Designing a minibinder for dynein light chain Tctex-type 1

The target is dynein light chain Tctex-type 1, from jawed vertebrates.

Target sequence: MEDFQASEETAFVVDEVSNIVKEAIESAIGGNAYQHSKVNQWTTNVVEQTLSQLTKLGKPFKYIVTCVIMQKNGAGLHTASSCFWDSSTDGSCTVRWENKTMYCIVSAFGLSI

Starting binder sequence: NLRAEFEREFERLRGVVGLLNEMFRREFEENLADAREVFEHDPEAAIGTLKQIYEAARYIAAHLARRRAQ

This is the structural model for those sequences.
Amino acid sequence: MEDFQASEETAFVVDEVSNIVKEAIESAIGGNAYQHSKVNQWTTNVVEQTLSQLTKLGKPFKYIVTCVIMQKNGAGLHTASSCFWDSSTDGSCTVRWENKTMYCIVSAFGLSI
Amino acid sequence: NLRAEFEREFERLRGVVGLLNEMFRREFEENLADAREVFEHDPEAAIGTLKQIYEAARYIAAHLARRRAQ
């Protein structure tokens, strides 16, 4: 994982991507309790903010972002995030976020171009 | 009925996931598992998720196929 140093400016950097996603989620829905009527708006906001910030990195990737928001109702979804990457090509990152009333799961996929 | 629609979308996505390389397949398998859990609590959200993820997986599969052909 850490044997790849030289191409960070053109590589899919998982910490960078996951931080962008987390910030987009917090900006769009942080501090809110679940509201079914807001889910579509919140989903669009998370996706658009994530894509905007990823694009600003200026790296040679095509990005694809998916987002699901669901109401919290008991023992639930495991909360650990996951990222997968190839040191010279594509990567992905899934952030599993939660507050007291909902989960938000966002995946960002980077396709090297 | 919502369960029938979910299973249809789930199998459609699973078919496309089988076309992906190991890295993406691992991520999408977790997405499939998440969708099953979401269905038990919010069926419409789970179905919408599968449709969204299907489009992502299909795009990635096509991209990988094009890259391989070159």

All structures and binding outcomes here come from evaluating computer-built interfaces; none is measured.

1. Problem: Binder Phe24 rests on target Asp90, Ser92, Phe109 and Leu111, binder Phe28 on target Phe109, and binder Glu37 on target Leu77. What follows from Phe24 to Met, Phe28 to His and Glu37 to Trp? Solution: Predicted affinity falls sharply. His28 still meets Phe109 and Trp37 gains contacts around Leu77, but Met24 only grazes its patch, and binder Glu27 loses hydrogen bonds to target Ser82 and Ser92. Looser packing there may contribute, though no single replacement can be blamed.

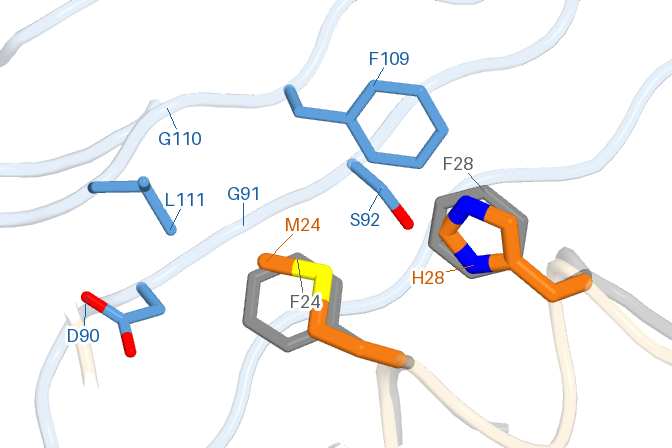
Phe24 to Met and Phe28 to His near target Asp90, Phe109 and Leu111, with old side chains gray, new ones orange and target residues blue. Only one of the repeated predictions is pictured each time, with dashes for its possible hydrogen bonds; the text follows the consensus of the predictions, so the two can differ.

2. Problem: Binder Glu27 hydrogen-bonds to target Ser82, Ser92 and Thr94, while binder Val38 and His63 touch target Met70 and Leu111, respectively. How does a candidate with Glu27 to Arg, Val38 to Met and His63 to Arg fare? Solution: It ranks far worse than the current lead, the starting design. The model cannot place it reliably on the target, so no contacts are available to explain why.

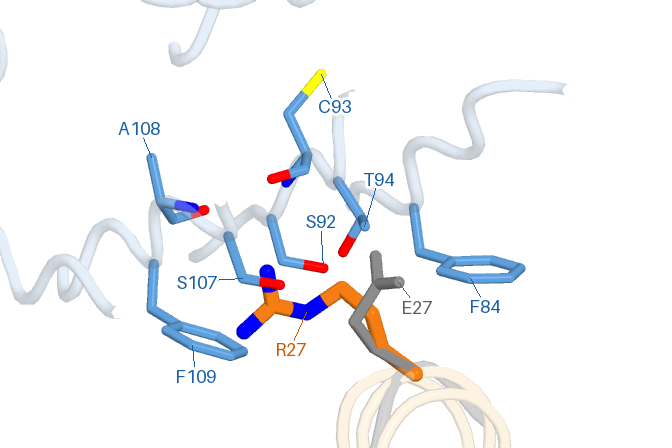
Glu27 to Arg, overlaid on the earlier design's pose, near target Phe84, Ser92 and Thr94.

3. Problem: Binder Glu30 forms a salt bridge with target Arg96. What does Glu30 to Thr do? Solution: The candidate is expected to be a weaker binder. Thr30 hydrogen-bonds to Arg96, but a neutral hydroxyl probably makes a poorer partner for that positive charge than a carboxylate does.

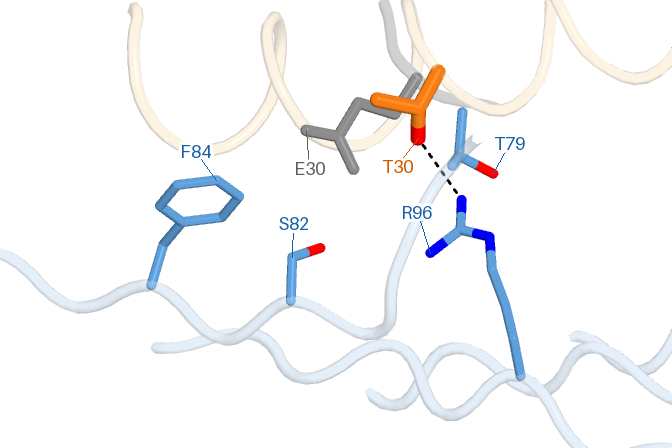
Glu30 to Thr beside target Ser82, Phe84 and Arg96.

4. Problem: The ring of binder Phe24 lies against target Asp90, Ser92, Phe109 and Leu111. What comes of Phe24 to Trp? Solution: Binding becomes less likely, by the model. Trp24 keeps those partners and adds target Phe84, but neighbouring binder Met23 loses target Trp85, Asp90 and Gly91. The larger ring seems to find room at its neighbour's expense.

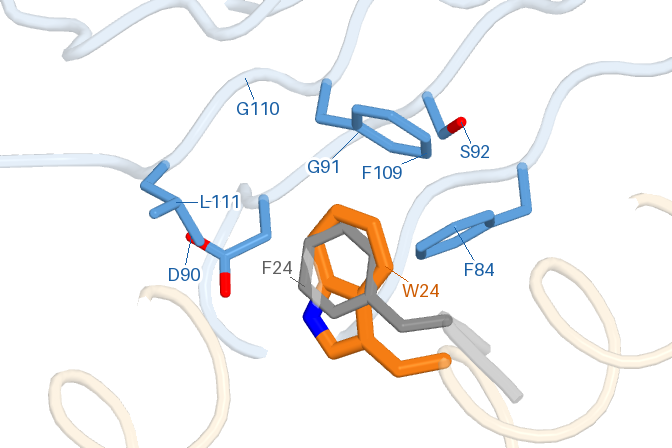
Phe24 to Trp among target Phe84, Asp90, Phe109 and Leu111.

5. Problem: And what about Phe24 to Leu, which offers a nonaromatic binder side chain to the same target patch? Solution: Predicted affinity falls. Leu24 retains only target Phe109, and binder Glu27 loses its hydrogen bond to target Ser82, although binder Asp42 gains bonds to target Tyr34 and His36. With both larger and smaller residues faring worse, phenylalanine appears well matched to this space.

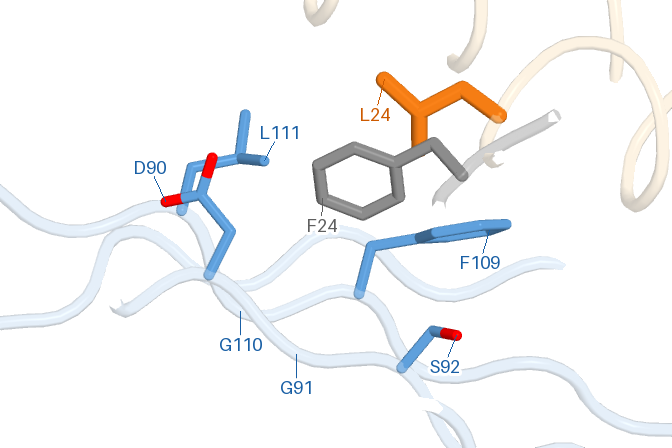
Phe24 to Leu near target Asp90, Ser92, Phe109 and Leu111.

6. Problem: Asp42, in a binder loop, brushes target Tyr34. In the binder's third helix, Ile60 sits on target Ile64, Phe109 and Leu111, and Arg67 makes a salt bridge to target Asp90 and a hydrogen bond to the backbone of target Ser112. What happens with Asp42 to Tyr, Ile60 to Phe and Arg67 to His? Solution: This candidate is much less likely to bind, by the model. No dependable bound arrangement emerges, so crowding by Phe60 and loss of the salt bridge remain guesses.

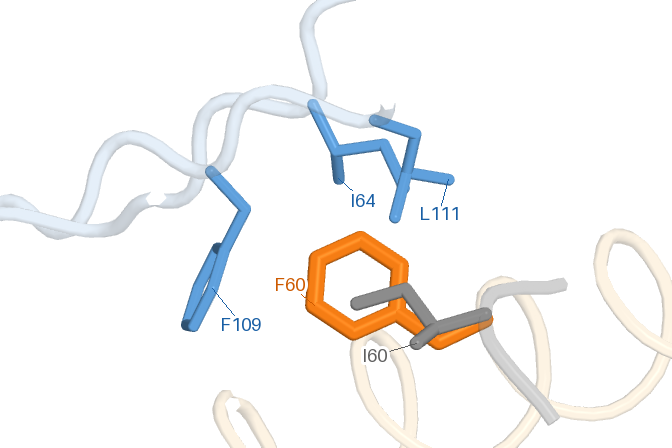
Ile60 to Phe with target Ile64, Phe109 and Leu111.

7. Problem: Binder Phe28 leans on target Phe109. How does Phe28 to Trp, one aromatic residue for another, compare? Solution: It ranks far worse. Trp28 still touches Phe109; elsewhere, binder Asp34 loses target Ile105 and binder Asp42 gains a hydrogen bond to target Tyr34. The bigger ring may fit awkwardly, but these contacts do not explain so large a drop.

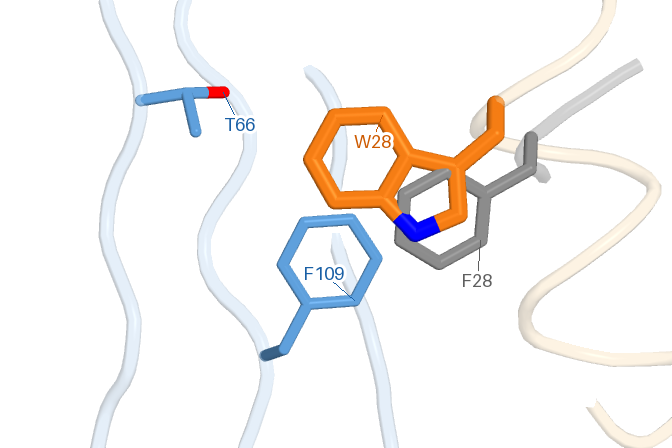
Phe28 to Trp beside target Thr66 and Phe109.

8. Problem: Binder Glu27 bonds to the hydroxyls of target Ser82, Ser92 and Thr94, and binder Phe28 meets target Phe109. Binder Asp34 pairs with target Arg96 and touches Leu77 and Ile105. What do Glu27 to Phe, Phe28 to Leu and Asp34 to Glu bring? Solution: A much weaker binder is expected. Phe27 contacts target Ser107 and Phe109 without hydrogen bonds, and Leu28 has no consistent partner. Glu34 keeps the bridge to Arg96, but binder Glu30 loses its own. Polar and packing losses may both contribute.

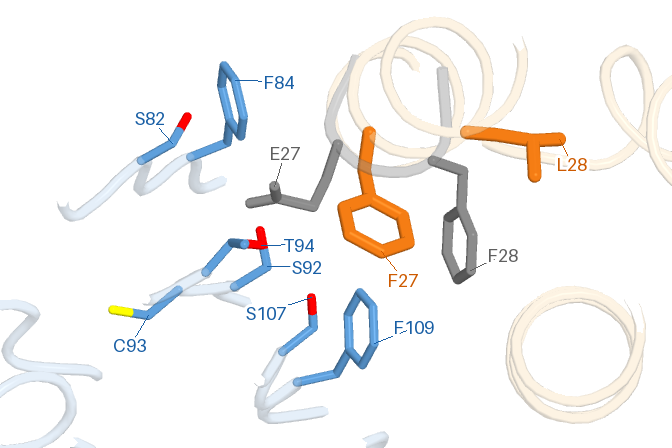
Glu27 to Phe and Phe28 to Leu near target Ser82, Ser92, Ser107 and Phe109.

9. Problem: Binder Glu30 pairs its negative charge with target Arg96. What is the effect of Glu30 to Asp, the same charge on a side chain one carbon shorter? Solution: Predicted affinity drops. Asp30 hardly reaches Arg96, and binder Glu27 loses its bond to target Ser82. Taken with the threonine result, this suggests that both reach and charge matter here.

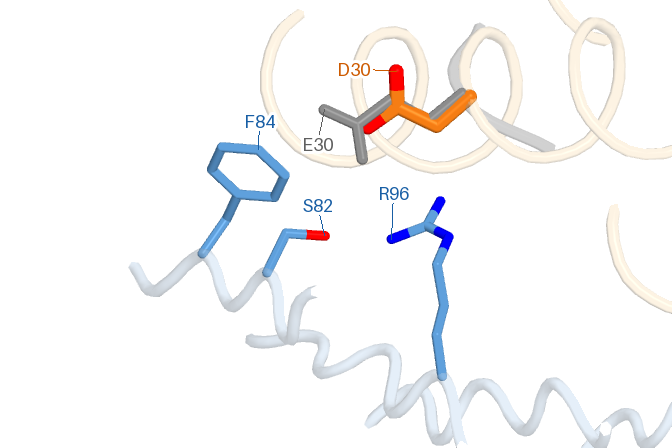
Glu30 to Asp with target Ser82, Phe84 and Arg96.

10. Problem: Ala56, in the binder's third helix, makes only glancing contact with target Ile64 and Thr66. Where does Ala56 to Arg rank? Solution: Far worse than the current lead. The model settles on no trustworthy complex. Plausibly, the gap between this helix and the target's strands cannot house a long, charged side chain: light contact need not mean spare room.

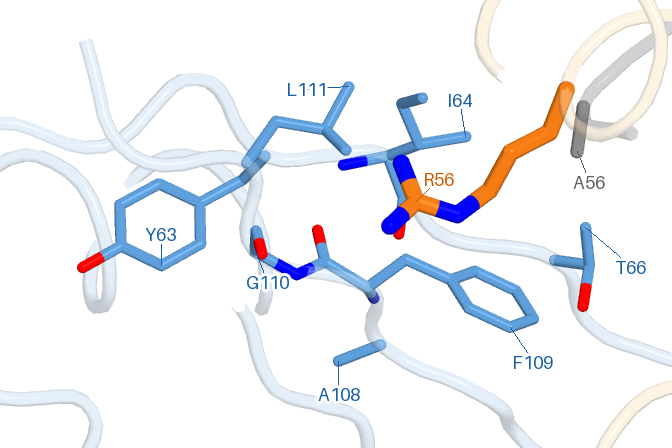
Ala56 to Arg, overlaid on the earlier design's pose, near target Ile64, Thr66 and Phe109.

11. Problem: Binder Met23 spreads over target Phe84, Trp85, Asp86, Asp90 and Gly91, while binder Glu30 and Glu37 meet target Arg96 and Leu77, respectively. What results from Met23 to Phe, Glu30 to Ser and Glu37 to Ile? Solution: The model finds this candidate less likely to bind. Phe23 keeps its patch and adds target Ser92, and Ile37 stays on Leu77, but Ser30 scarcely meets Arg96. The missing salt bridge is a reasonable suspect, given the other replacements of Glu30, though it is not isolated here.

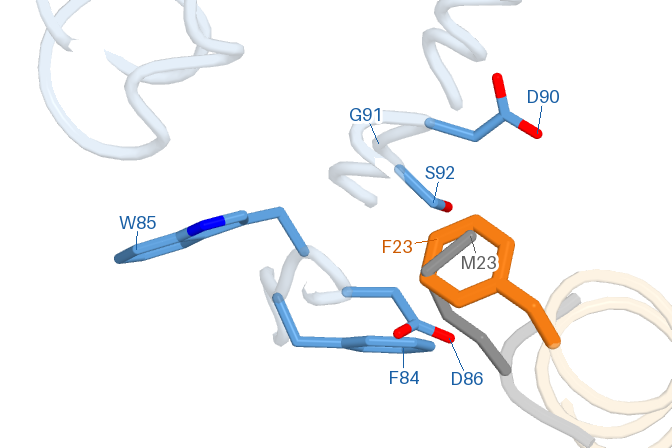
Met23 to Phe against target Phe84, Trp85, Asp86 and Asp90.

12. Problem: Binder Glu27 hydrogen-bonds to target Ser82, Ser92 and Thr94 and lies against Phe84 and Phe109. What does Glu27 to Arg do alone? Solution: Predicted affinity rises, and this candidate becomes the current lead. Arg27 keeps both serines and both rings, and also bonds to the backbone of Ser82. Binder Phe28 and Asn31 now reach target Thr66. These gains may outweigh the losses, which include binder Glu30's salt bridge. Hydroxyls both donate and accept hydrogen bonds, which probably lets either charge sit here. The drop in candidate 2 therefore points to its other replacements, Val38 to Met and His63 to Arg.

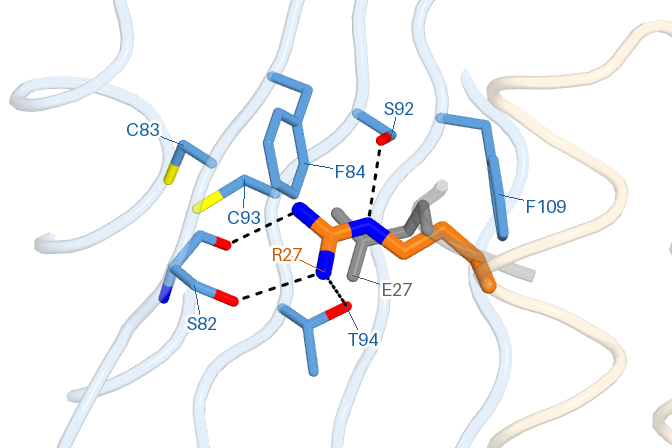
Glu27 to Arg among target Ser82, Phe84, Ser92 and Phe109.

13. Problem: In the current lead, Arg27 bonds to target Ser82 and Ser92, binder Asp34 touches target Met70 and pairs with Arg96, and binder Arg67 holds target Asp90 and Ser112. How do Arg27 to Ala, Asp34 to Gly and Arg67 to Met compare? Solution: The candidate ranks worse. Ala27 touches only target Phe109, Gly34 merely skims the surface, and Met67 finds no lasting contact. Removing salt bridges and hydrogen bonds together is the likely cost, and glycine may also loosen the helix.

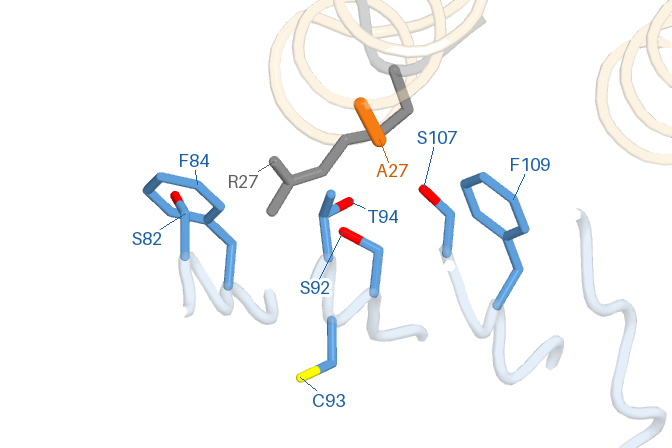
Arg27 to Ala near target Ser82, Phe84, Ser92 and Phe109.

14. Problem: Binder Met23 covers target Phe84, Asp86, Asp90 and Gly91, binder Arg27 bonds to the target's serine pair, and binder Asp34 pairs with target Arg96. What about Met23 to Glu, Arg27 to Met and Asp34 to Phe? Solution: Predicted affinity falls steeply. Glu23 keeps only Phe84, perhaps repelled by the two aspartates. Met27 makes contact without hydrogen bonds, and Phe34 trades the salt bridge for a seat on target Met70, Leu77 and Ile105. The new packing apparently fails to repay the combined losses.

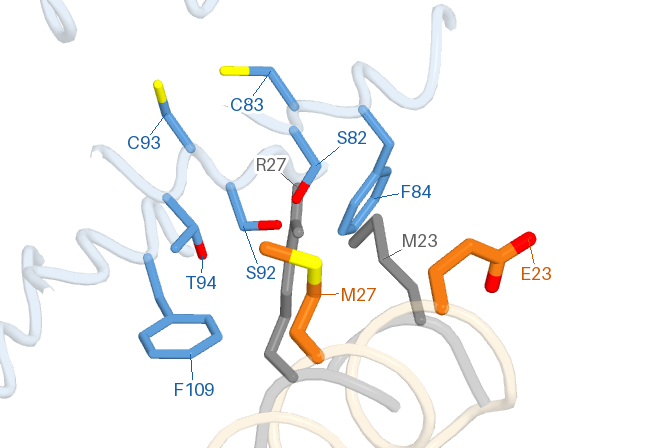
Arg27 to Met and Met23 to Glu near target Ser82, Phe84, Thr94 and Phe109.

15. Problem: Binder Arg26 has no regular target partner in the current lead, while binder Val38 and His63 rest on target Met70 and Leu111, respectively. What follows from Arg26 to Glu, Val38 to Met and His63 to Arg? Solution: Binding is far less likely, by the model, which yields no reliable placement. The last two replacements also appear in candidate 2, strengthening the suspicion that at least one is poorly tolerated, without showing which.

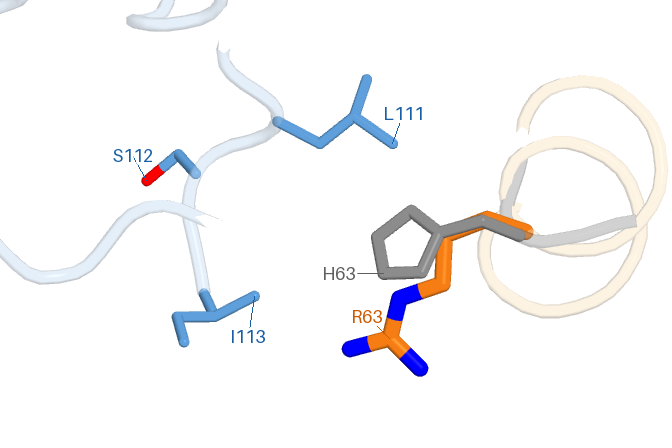
His63 to Arg, overlaid on the earlier design's pose, beside target Leu111, Ser112 and Ile113.

16. Problem: Binder Phe28 contacts target Thr66 and Phe109, binder Asp42 hydrogen-bonds to target Tyr34 and His36, and binder Ala45 touches target Val39. How does the candidate with Phe28 to Leu, Asp42 to Thr and Ala45 to Arg fare? Solution: It is expected to be a much weaker binder. Arg45 reaches His36 and the backbone of target Ile69, but Leu28 keeps only Phe109, Thr42 has no stable contact, and binder Ile53 leaves Thr66. These scattered losses probably outweigh the gains.

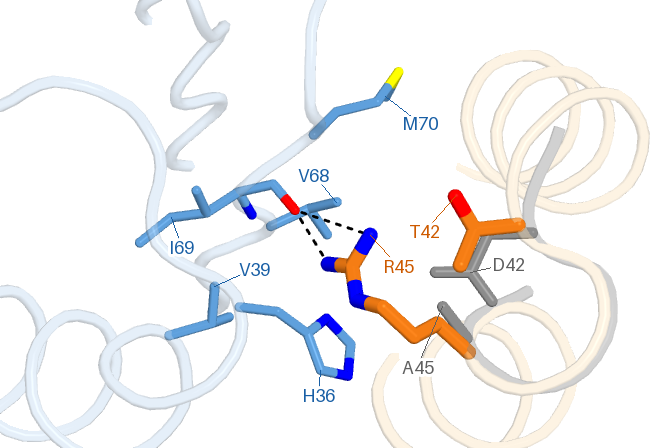
Ala45 to Arg and Asp42 to Thr, with the old binder overlaid on the new pose, near target His36, Val39 and Ile69.

17. Problem: Binder Arg27 bonds to target Ser82 and Ser92, binder Asn31 bonds to target Thr66, and binder Thr49 lies on target Val68. What comes of Arg27 to Glu, Asn31 to Leu and Thr49 to Phe? Solution: The candidate is expected to be a stronger binder and takes over as the current lead. Glu27 recovers its original hydrogen bonds, Leu31 lightly brushes target Thr94, Arg96, Ser107 and Phe109, and Phe49 spans target Val68 and Ile105. Because glutamate ranks below arginine in the earlier direct comparison, the gain probably comes from Leu31, Phe49 or both, perhaps through fuller hydrophobic cover of the target's strands.

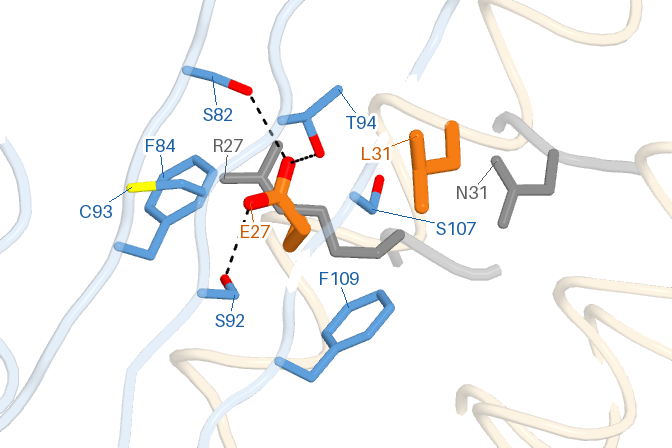
Arg27 to Glu and Asn31 to Leu near target Ser82, Ser92, Thr94 and Phe109.

18. Problem: Binder Glu37 now touches Leu77 in a target loop and hydrogen-bonds to the backbone of target His78. What does Glu37 to Tyr do? Solution: Predicted affinity is about unchanged, so the current lead stays. Tyr37 lies on target Met70 and Leu77 and bonds to the backbones of Ala75 and Leu77, but the His78 bond goes, as does binder His41's bond to Ala75. Gains and losses seem to cancel.

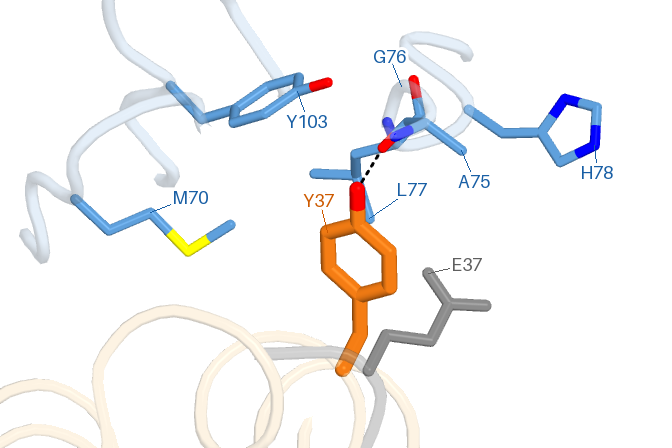
Glu37 to Tyr beside target Met70, Ala75, Leu77 and His78.

The best design overall is candidate 17, which ranks far better than the start and has a confidently predicted interface. With position 27 back to glutamate, it differs from the start only by Asn31 to Leu and Thr49 to Phe.

Final binder sequence: NLRAEFEREFERLRGVVGLLNEMFRREFEELLADAREVFEHDPEAAIGFLKQIYEAARYIAAHLARRRAQ

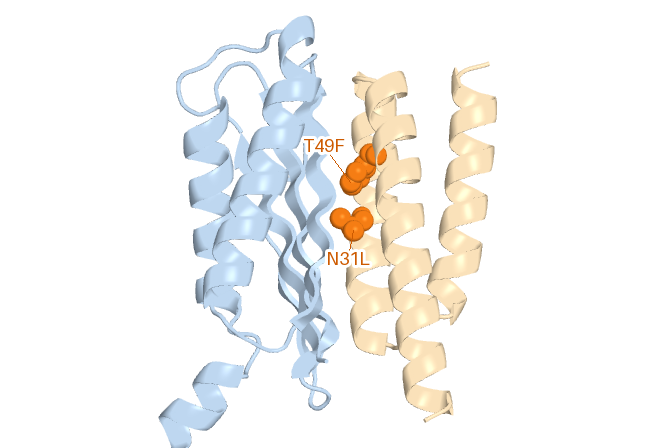
The whole final complex, with the target pale blue, the binder pale orange and the side chains that differ from the start as orange spheres.

So what does this target want from a binder? The predictions favor two helices laid across its strands, with hydrophobic side chains of well-matched size. In the binder's second helix, that means Met23 over target Phe84 and its neighbours, and phenylalanines at 24 and 28 against target Phe109. They also favor binder Leu31 and Phe49 as a pair, the latter reaching from the third helix to target Val68 and Ile105. Further along that helix, Tyr59, Ile60 and His63 gather around target Leu111.

Among polar contacts, the predictions favor a long hydrogen-bonding residue, Glu or Arg, at binder position 27 for target Ser82 and Ser92. They also favor keeping binder Glu30 and Asp34 opposite target Arg96, and binder Arg67 opposite target Asp90, although Asp34 and Arg67 are replaced only in combinations.

In the binder, the predictions argue against Trp or Leu at 24, Trp at 28, shorter side chains at 30, Arg at 56, and Met38 together with Arg63. Less directly, since the evidence comes from combined replacements, they also discourage a nonpolar residue at 27 and an acidic one at 23.